Mutating a minibinder against an Imm63 family immunity protein

A lone tyrosine stood out in this binding site, on a helix it shared with acidic residues, beside a hydrophobic patch of leucine, isoleucine and valine. The target was an Imm63 family immunity protein from Enterobacterales, or possibly one domain of it.

The target sequence was: MKTIEELRNELLRIGELLGGGTRPNHYFFIPDQPDGAATPYLEIHGKEYHFIVSERGLEIQRKATLSDDEILYWFVESDVAP

The 76-residue binder started as: MSRRVIRAKGKSYEMPSPEEVERRARETGMSIIAVLIEEAKRFAREAGIRPPFEVAELAVEFIRVYRELERELARQ

The two are predicted to dock like this:
Amino acid sequence: MKTIEELRNELLRIGELLGGGTRPNHYFFIPDQPDGAATPYLEIHGKEYHFIVSERGLEIQRKATLSDDEILYWFVESDVAP
Amino acid sequence: MSRRVIRAKGKSYEMPSPEEVERRARETGMSIIAVLIEEAKRFAREAGIRPPFEVAELAVEFIRVYRELERELARQ
Repeated sequence: MKTIEELRNELLRIGELLGGGTRPNHYFFIPDQPDGAATPYLEIHGKEYHFIVSERGLEIQRKATLSDDEILYWFVESDVAP
Repeated sequence: MSRRVIRAKGKSYEMPSPEEVERRARETGMSIIAVLIEEAKRFAREAGIRPPFEVAELAVEFIRVYRELERELARQ
């Protein structure tokens, strides 16, 4: 189980690896609250990581996992996919 | 589609077993995700895939294929 700061650091490193020597795009960080524009963010509930998308106060998606790798993968995939 | 093979630009990559990927991670001190990214970057160079975003998409596919193999072995 990792803290949000540990996950943020690992995602930043992943973004550096994927950027080909350039800075990662603006999605290679993990918000902890919604921004009104459907940007995915993280909540930690007990031992579960929750990946959440909301838009203008409406929750569109919520996925939960116990896996450190899976939560990181979801943010990586979100940052790469259009 | 093949569970272990990733194809791009007329070239193929066969994903190693999860045990082999884990061994490489231990030997290098890298995370499993980092190992897969470096493998994807190596394959991209060999296949002539140069744009950074295309390389990133390939790396995501490497990770997806690895996770599928890992889940299949867990069902055994």

Every structure and change in binding here was computed from a model of the interface, and none was measured.

At the outset, the binder's second helix lay against target Ile14, Leu17 and Leu18, and its third against target Glu70, Tyr73 and Val80. Each variant was made from, and compared with, the best so far, which we'll call the working design.

The first mutation was Lys41 to Val, in the second helix, where the lysine hydrogen-bonded to the backbone of target Leu17. Predicted affinity rose, and this became the working design. Valine rested against target Leu18, while binder Ile33 reached target Asp69. A compact nonpolar side chain probably suited that leucine surface.

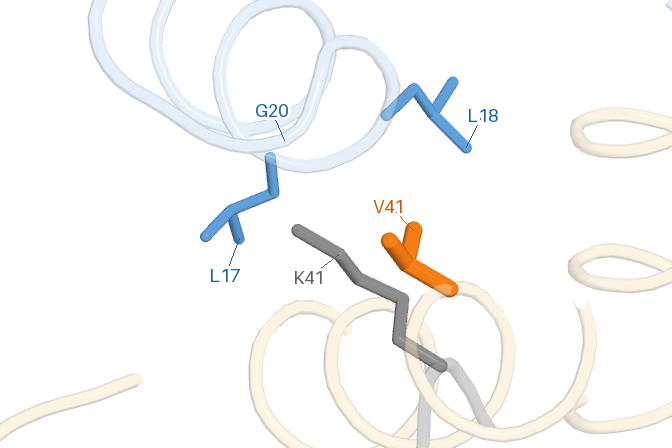
Binder Lys41 to Val, with the old side chain in gray, the new in orange, and target Leu17, Leu18 and Gly20 in blue. Throughout, dashed lines are the polar contacts of just the one model drawn; the text goes by what most predictions agree on, which may be fewer bonds.

Arg67 to Pro replaced a third-helix residue that touched target Tyr73 and formed a salt bridge with target Glu70. The variant was expected to be a far weaker binder and was dropped. It could not be placed reliably, plausibly because proline both removes the charge and disrupts helices.

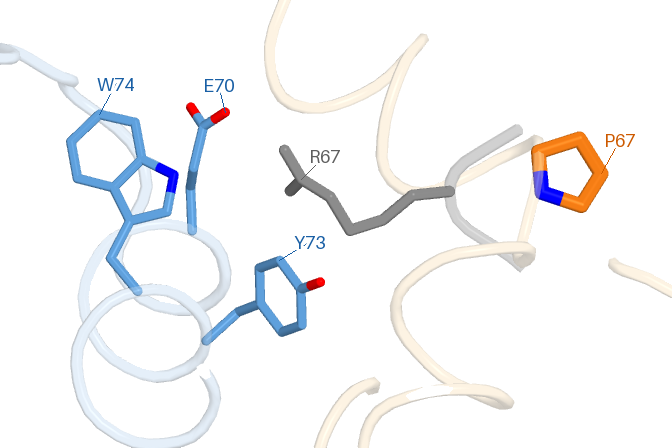
Arg67 to Pro, overlaid on the earlier design's pose, with target Glu70, Tyr73 and Trp74.

Next, Ile33 to Ser came with Val60 to Pro. The isoleucine, in the second helix, contacted target Ile14 and Asp69; the valine, in the third, met target Val80. Predicted affinity fell sharply, and neither was kept. No dependable complex emerged. Lost hydrophobic contact, a distorted helix or both could have been responsible.

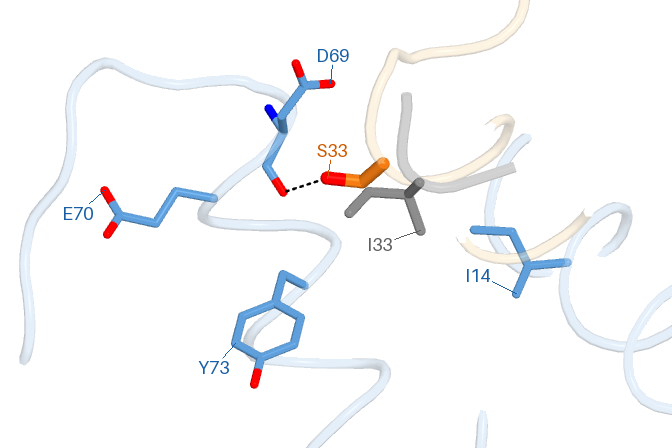
Ile33 to Ser, with target Ile14, Asp69, Glu70 and Tyr73.

Ile33 to Val was paired with Phe53 to Arg. The isoleucine still met target Ile14 and Asp69, while the third-helix phenylalanine now lacked a consistent partner. Together they were predicted to improve binding, and both were carried forward. Valine kept those contacts and hydrogen-bonded through its backbone to target Asp69; arginine lay against target Val80 and hydrogen-bonded to its backbone. Either new bond may have helped.

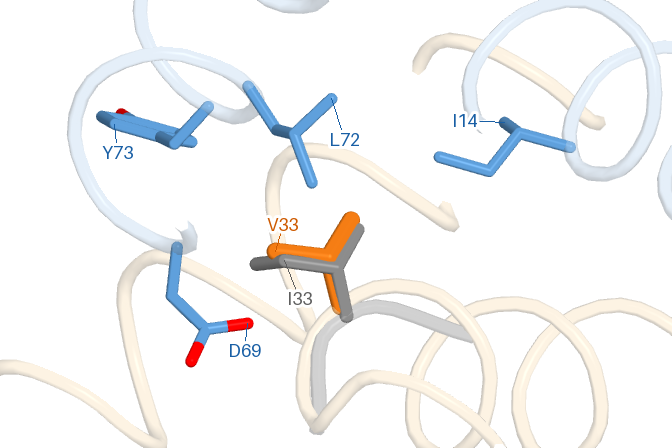
Ile33 to Val, with target Ile14, Asp69, Leu72 and Tyr73.

Arg64 to Asp reversed a charge in the third helix. The arginine leaned on target Tyr73, hydrogen-bonded to it, and formed a salt bridge with target Glu77. Predicted affinity fell, so arginine stayed. Aspartate retained only the hydrogen bond, and the binder shifted, reaching target Tyr27 and Phe28 but losing its salt bridge to target Glu70. Repulsion from the acidic helix seemed a likely cause.

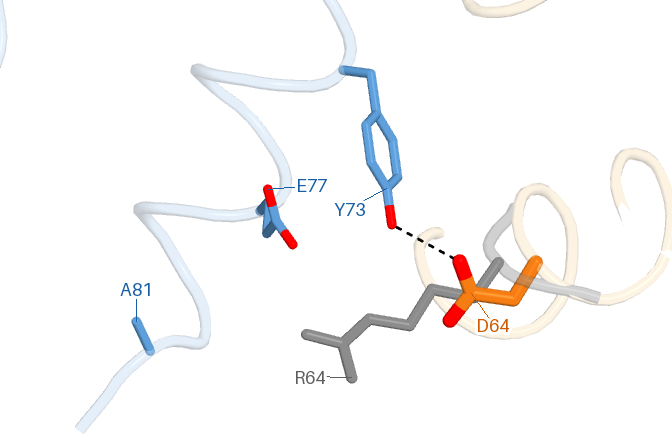
Arg64 to Asp, with target Tyr73, Glu77 and Ala81.

Arg67 to Gln put a neutral amide where arginine paired with target Glu70 and touched target Tyr73. This was predicted to impair binding severely and was discarded. Glutamine still reached the tyrosine, but the salt bridge vanished, as did the hydrogen bond from binder Arg53. Since glutamine sits comfortably in helices, the charge was probably what mattered.

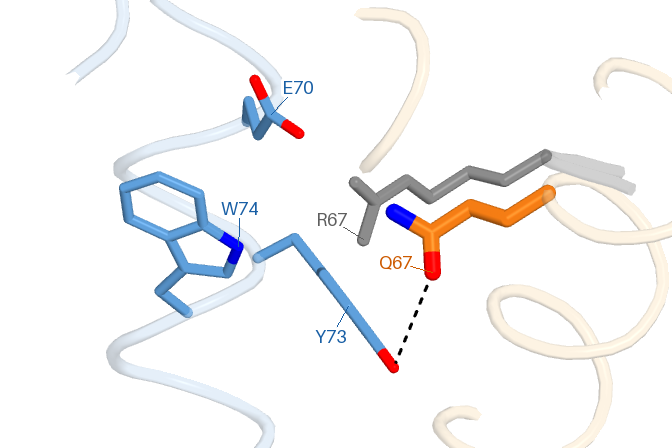
Arg67 to Gln, with target Glu70, Tyr73 and Trp74.

Val41 to Met and Ala56 to Tyr enlarged residues touching target Leu18 and Val80, respectively. The expected result was a much weaker binder, and both were left behind. There was no convincing bound arrangement. Crowding was plausible, though neither mutation could be singled out.

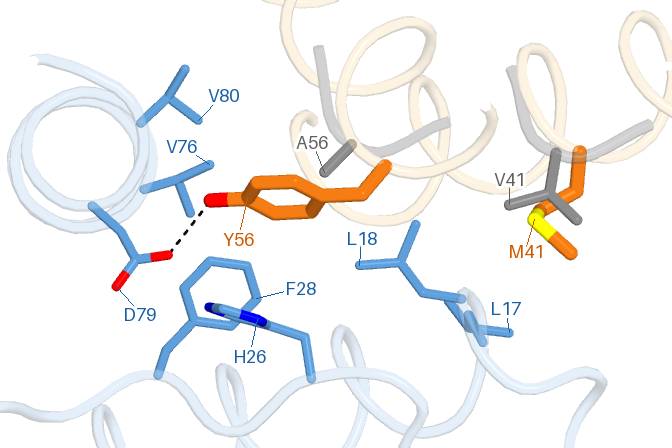
Ala56 to Tyr and Val41 to Met, with target residues including Leu17, Leu18, Val76 and Val80.

Glu57 to Arg changed another third-helix neighbor of target Val80. Predicted affinity held roughly steady, and the working design kept glutamate. Arginine only grazed the valine, and binder Arg53 lost its hydrogen bond. The sign of the charge apparently mattered little here.

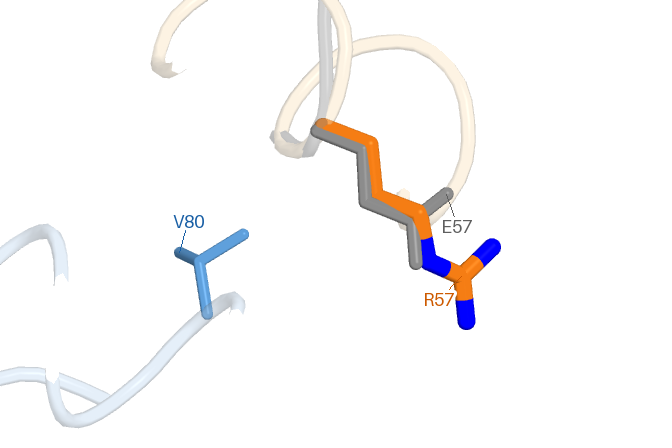
Glu57 to Arg, beside target Val80.

Met30 to Leu, in a loop brushing target Leu17, came with Val60 to Ala, which faced target Glu77 and Val80. The pair was predicted to impair binding greatly and was set aside. The binder's placement became uncertain. Shortening the valine may have left a cavity, but the loop mutation could also have contributed.

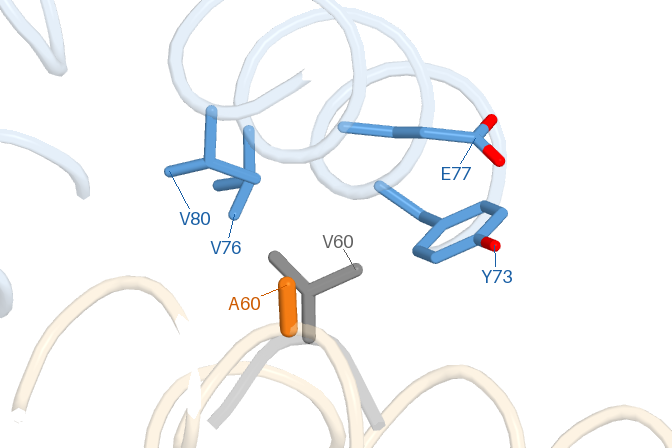
Val60 to Ala, with target Tyr73, Val76, Glu77 and Val80.

Ile37 to Ala shortened a second-helix side chain lying across target Ile14, Leu17 and Leu18. This variant was expected to be a stronger binder and became the working design. Alanine kept only target Leu18, which binder Ala59 now also touched. The backbone of binder Ser31 gained a hydrogen bond to target Glu10, while that of binder Val33 lost its bond to target Asp69. Less bulk perhaps let the binder settle closer.

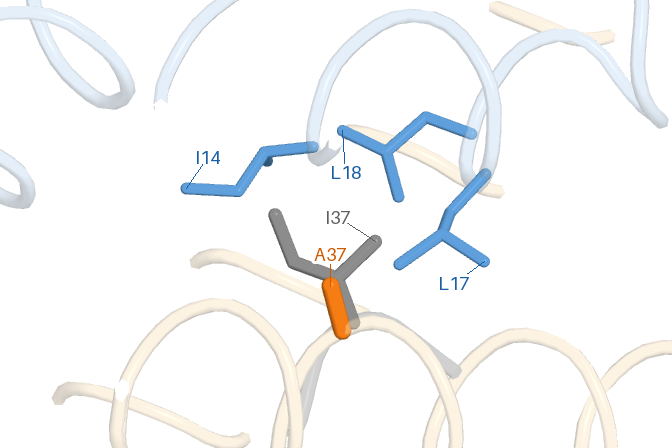
Ile37 to Ala, with target Ile14, Leu17 and Leu18.

Ile32 to Lys altered the start of the second helix, which touched target Asp69 and offered it a backbone hydrogen bond. Binding was predicted to be about the same, so isoleucine remained. Lysine preserved both interactions, and binder Val33 regained its backbone bond. This contact probably depended mostly on the main chain.

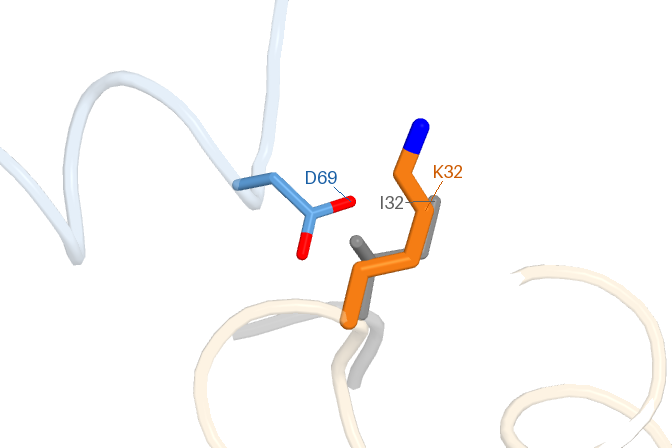
Ile32 to Lys, beside target Asp69.

Along the same helix, Ala34 to Leu replaced a residue that just skimmed target Glu10, Ile14 and Leu17. Predicted affinity fell, and alanine was retained. Leucine pressed against target Arg13 and Ile14, and among other rearrangements binder Val41 traded target Leu18 for Leu17. Despite the added contacts, the bulk may have disturbed the helix's fit.

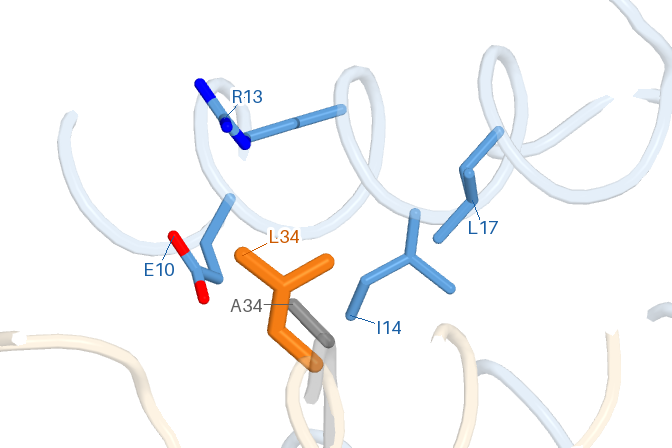
Ala34 to Leu, with target Glu10, Arg13, Ile14 and Leu17.

Ala56 to Gly removed a third-helix methyl group resting on target Val80. The variant was expected to bind about equally well and was not adopted. Glycine made only glancing contact with target Leu18 and Val80, suggesting that the methyl contributed little.

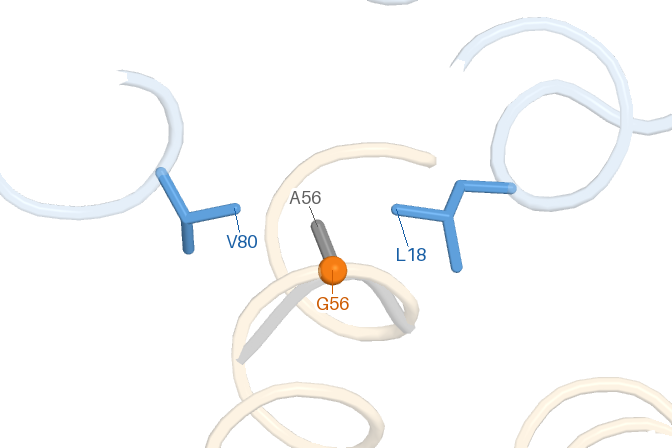
Ala56 to Gly, with target Leu18 and Val80.

One turn along, Ala59 to Asn changed a residue in contact with target Leu18. It was predicted to impair binding and was dropped. Asparagine still met the leucine, but contacts shuffled elsewhere, with binder Val33 slipping off target Asp69 and binder Ala56 off target Val80. A larger, polar group probably fitted this hydrophobic spot poorly.

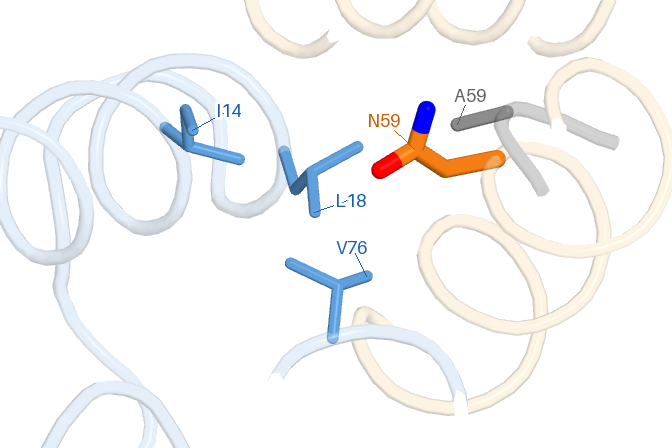
Ala59 to Asn, with target Ile14, Leu18 and Val76.

Gly29 to Ala added a methyl in the loop before the second helix, where glycine scarcely reached target Arg13. Predicted affinity fell steeply, so glycine stayed. No reliable complex was found, and so faint a contact could not explain why. The loop may have needed backbone angles that glycine adopts most easily.

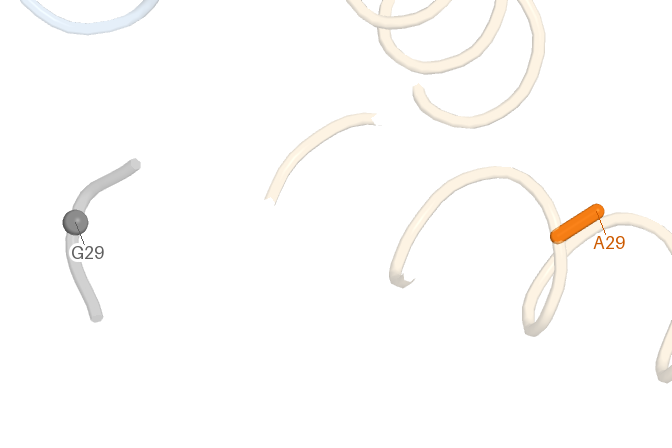
Gly29 to Ala, overlaid on the earlier design's pose, with no target residue near enough to draw.

Ile63 to Tyr was combined with Arg67 to Asn. Both original third-helix residues touched target Tyr73, and the arginine also paired with target Glu70. A far weaker binder was expected, and neither mutation survived. The new tyrosine still met target Tyr73, but asparagine found no lasting partner, and binder Ala59 and Arg64 lost packing contacts. The missing salt bridge was again a likely cause, although the tyrosine's effect was not isolated.

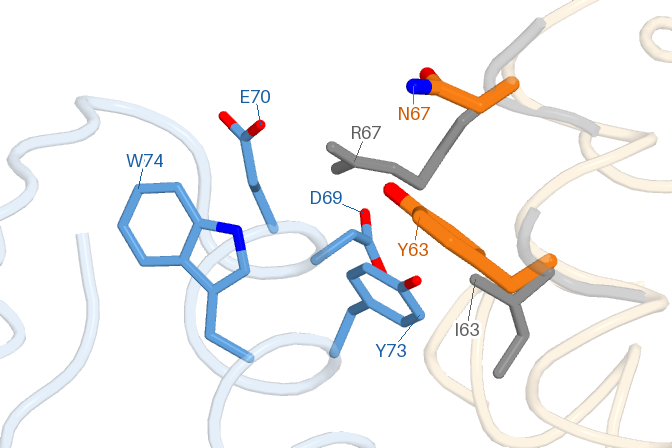
Ile63 to Tyr and Arg67 to Asn, with target Asp69, Glu70, Tyr73 and Trp74.

Glu57 to Gly removed a side chain lying against target Val80. Predicted affinity fell, and glutamate was kept. Glycine hardly reached the valine, but the same had been true of the tolerated arginine, so that contact did not explain the difference. Glycine may instead have loosened the helix here.

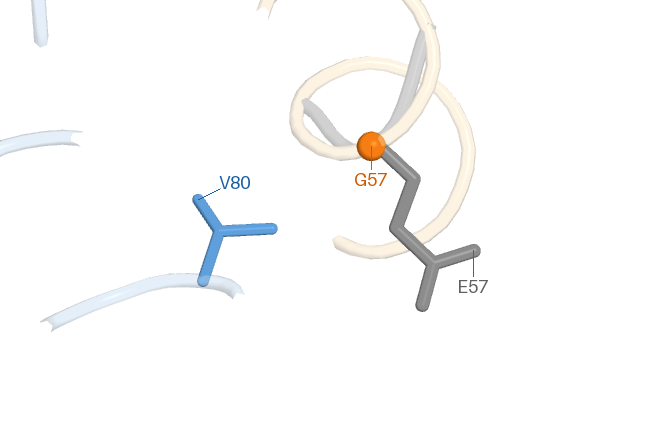
Glu57 to Gly, beside target Val80.

The best design overall carried Lys41 to Val, Ile33 to Val, Phe53 to Arg and Ile37 to Ala. Its interface was confidently modelled, and it was expected to be a far stronger binder than the starting design.

Its sequence was: MSRRVIRAKGKSYEMPSPEEVERRARETGMSIVAVLAEEAVRFAREAGIRPPREVAELAVEFIRVYRELERELARQ

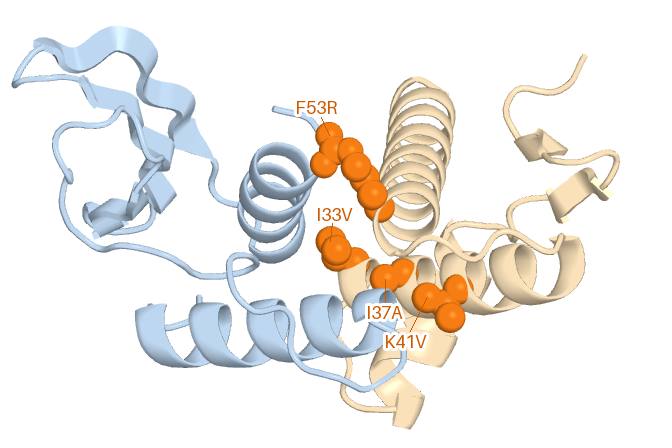
The final complex, with the target pale blue, the binder pale orange, and side chains that differ from the start as orange spheres.

So what did this target want? Along its acidic helix, the predictions favored long, positive side chains: binder Arg64 and Arg67 paired with target Glu77 and Glu70, and joined binder Ile63 around target Tyr73. Against the hydrophobic patch they favored compact nonpolar ones, with binder Ala37, Val41 and Ala59 on target Leu18 and a small residue at binder position 34. Binder Val33 on target Ile14, and binder Arg53 and Val60 on target Val80, also belonged to the favored interface, though those positions were only mutated in pairs. The backbone of binder Ser31 and Ile32 supplied hydrogen bonds to target Glu10 and Asp69.

The predictions left some freedom at binder positions 32, 56 and 57. They argued against giving up the arginines at 64 and 67, putting proline in the third helix, adding bulk at 34 or a larger polar group at 59, replacing the loop glycine at 29, and introducing one at 57.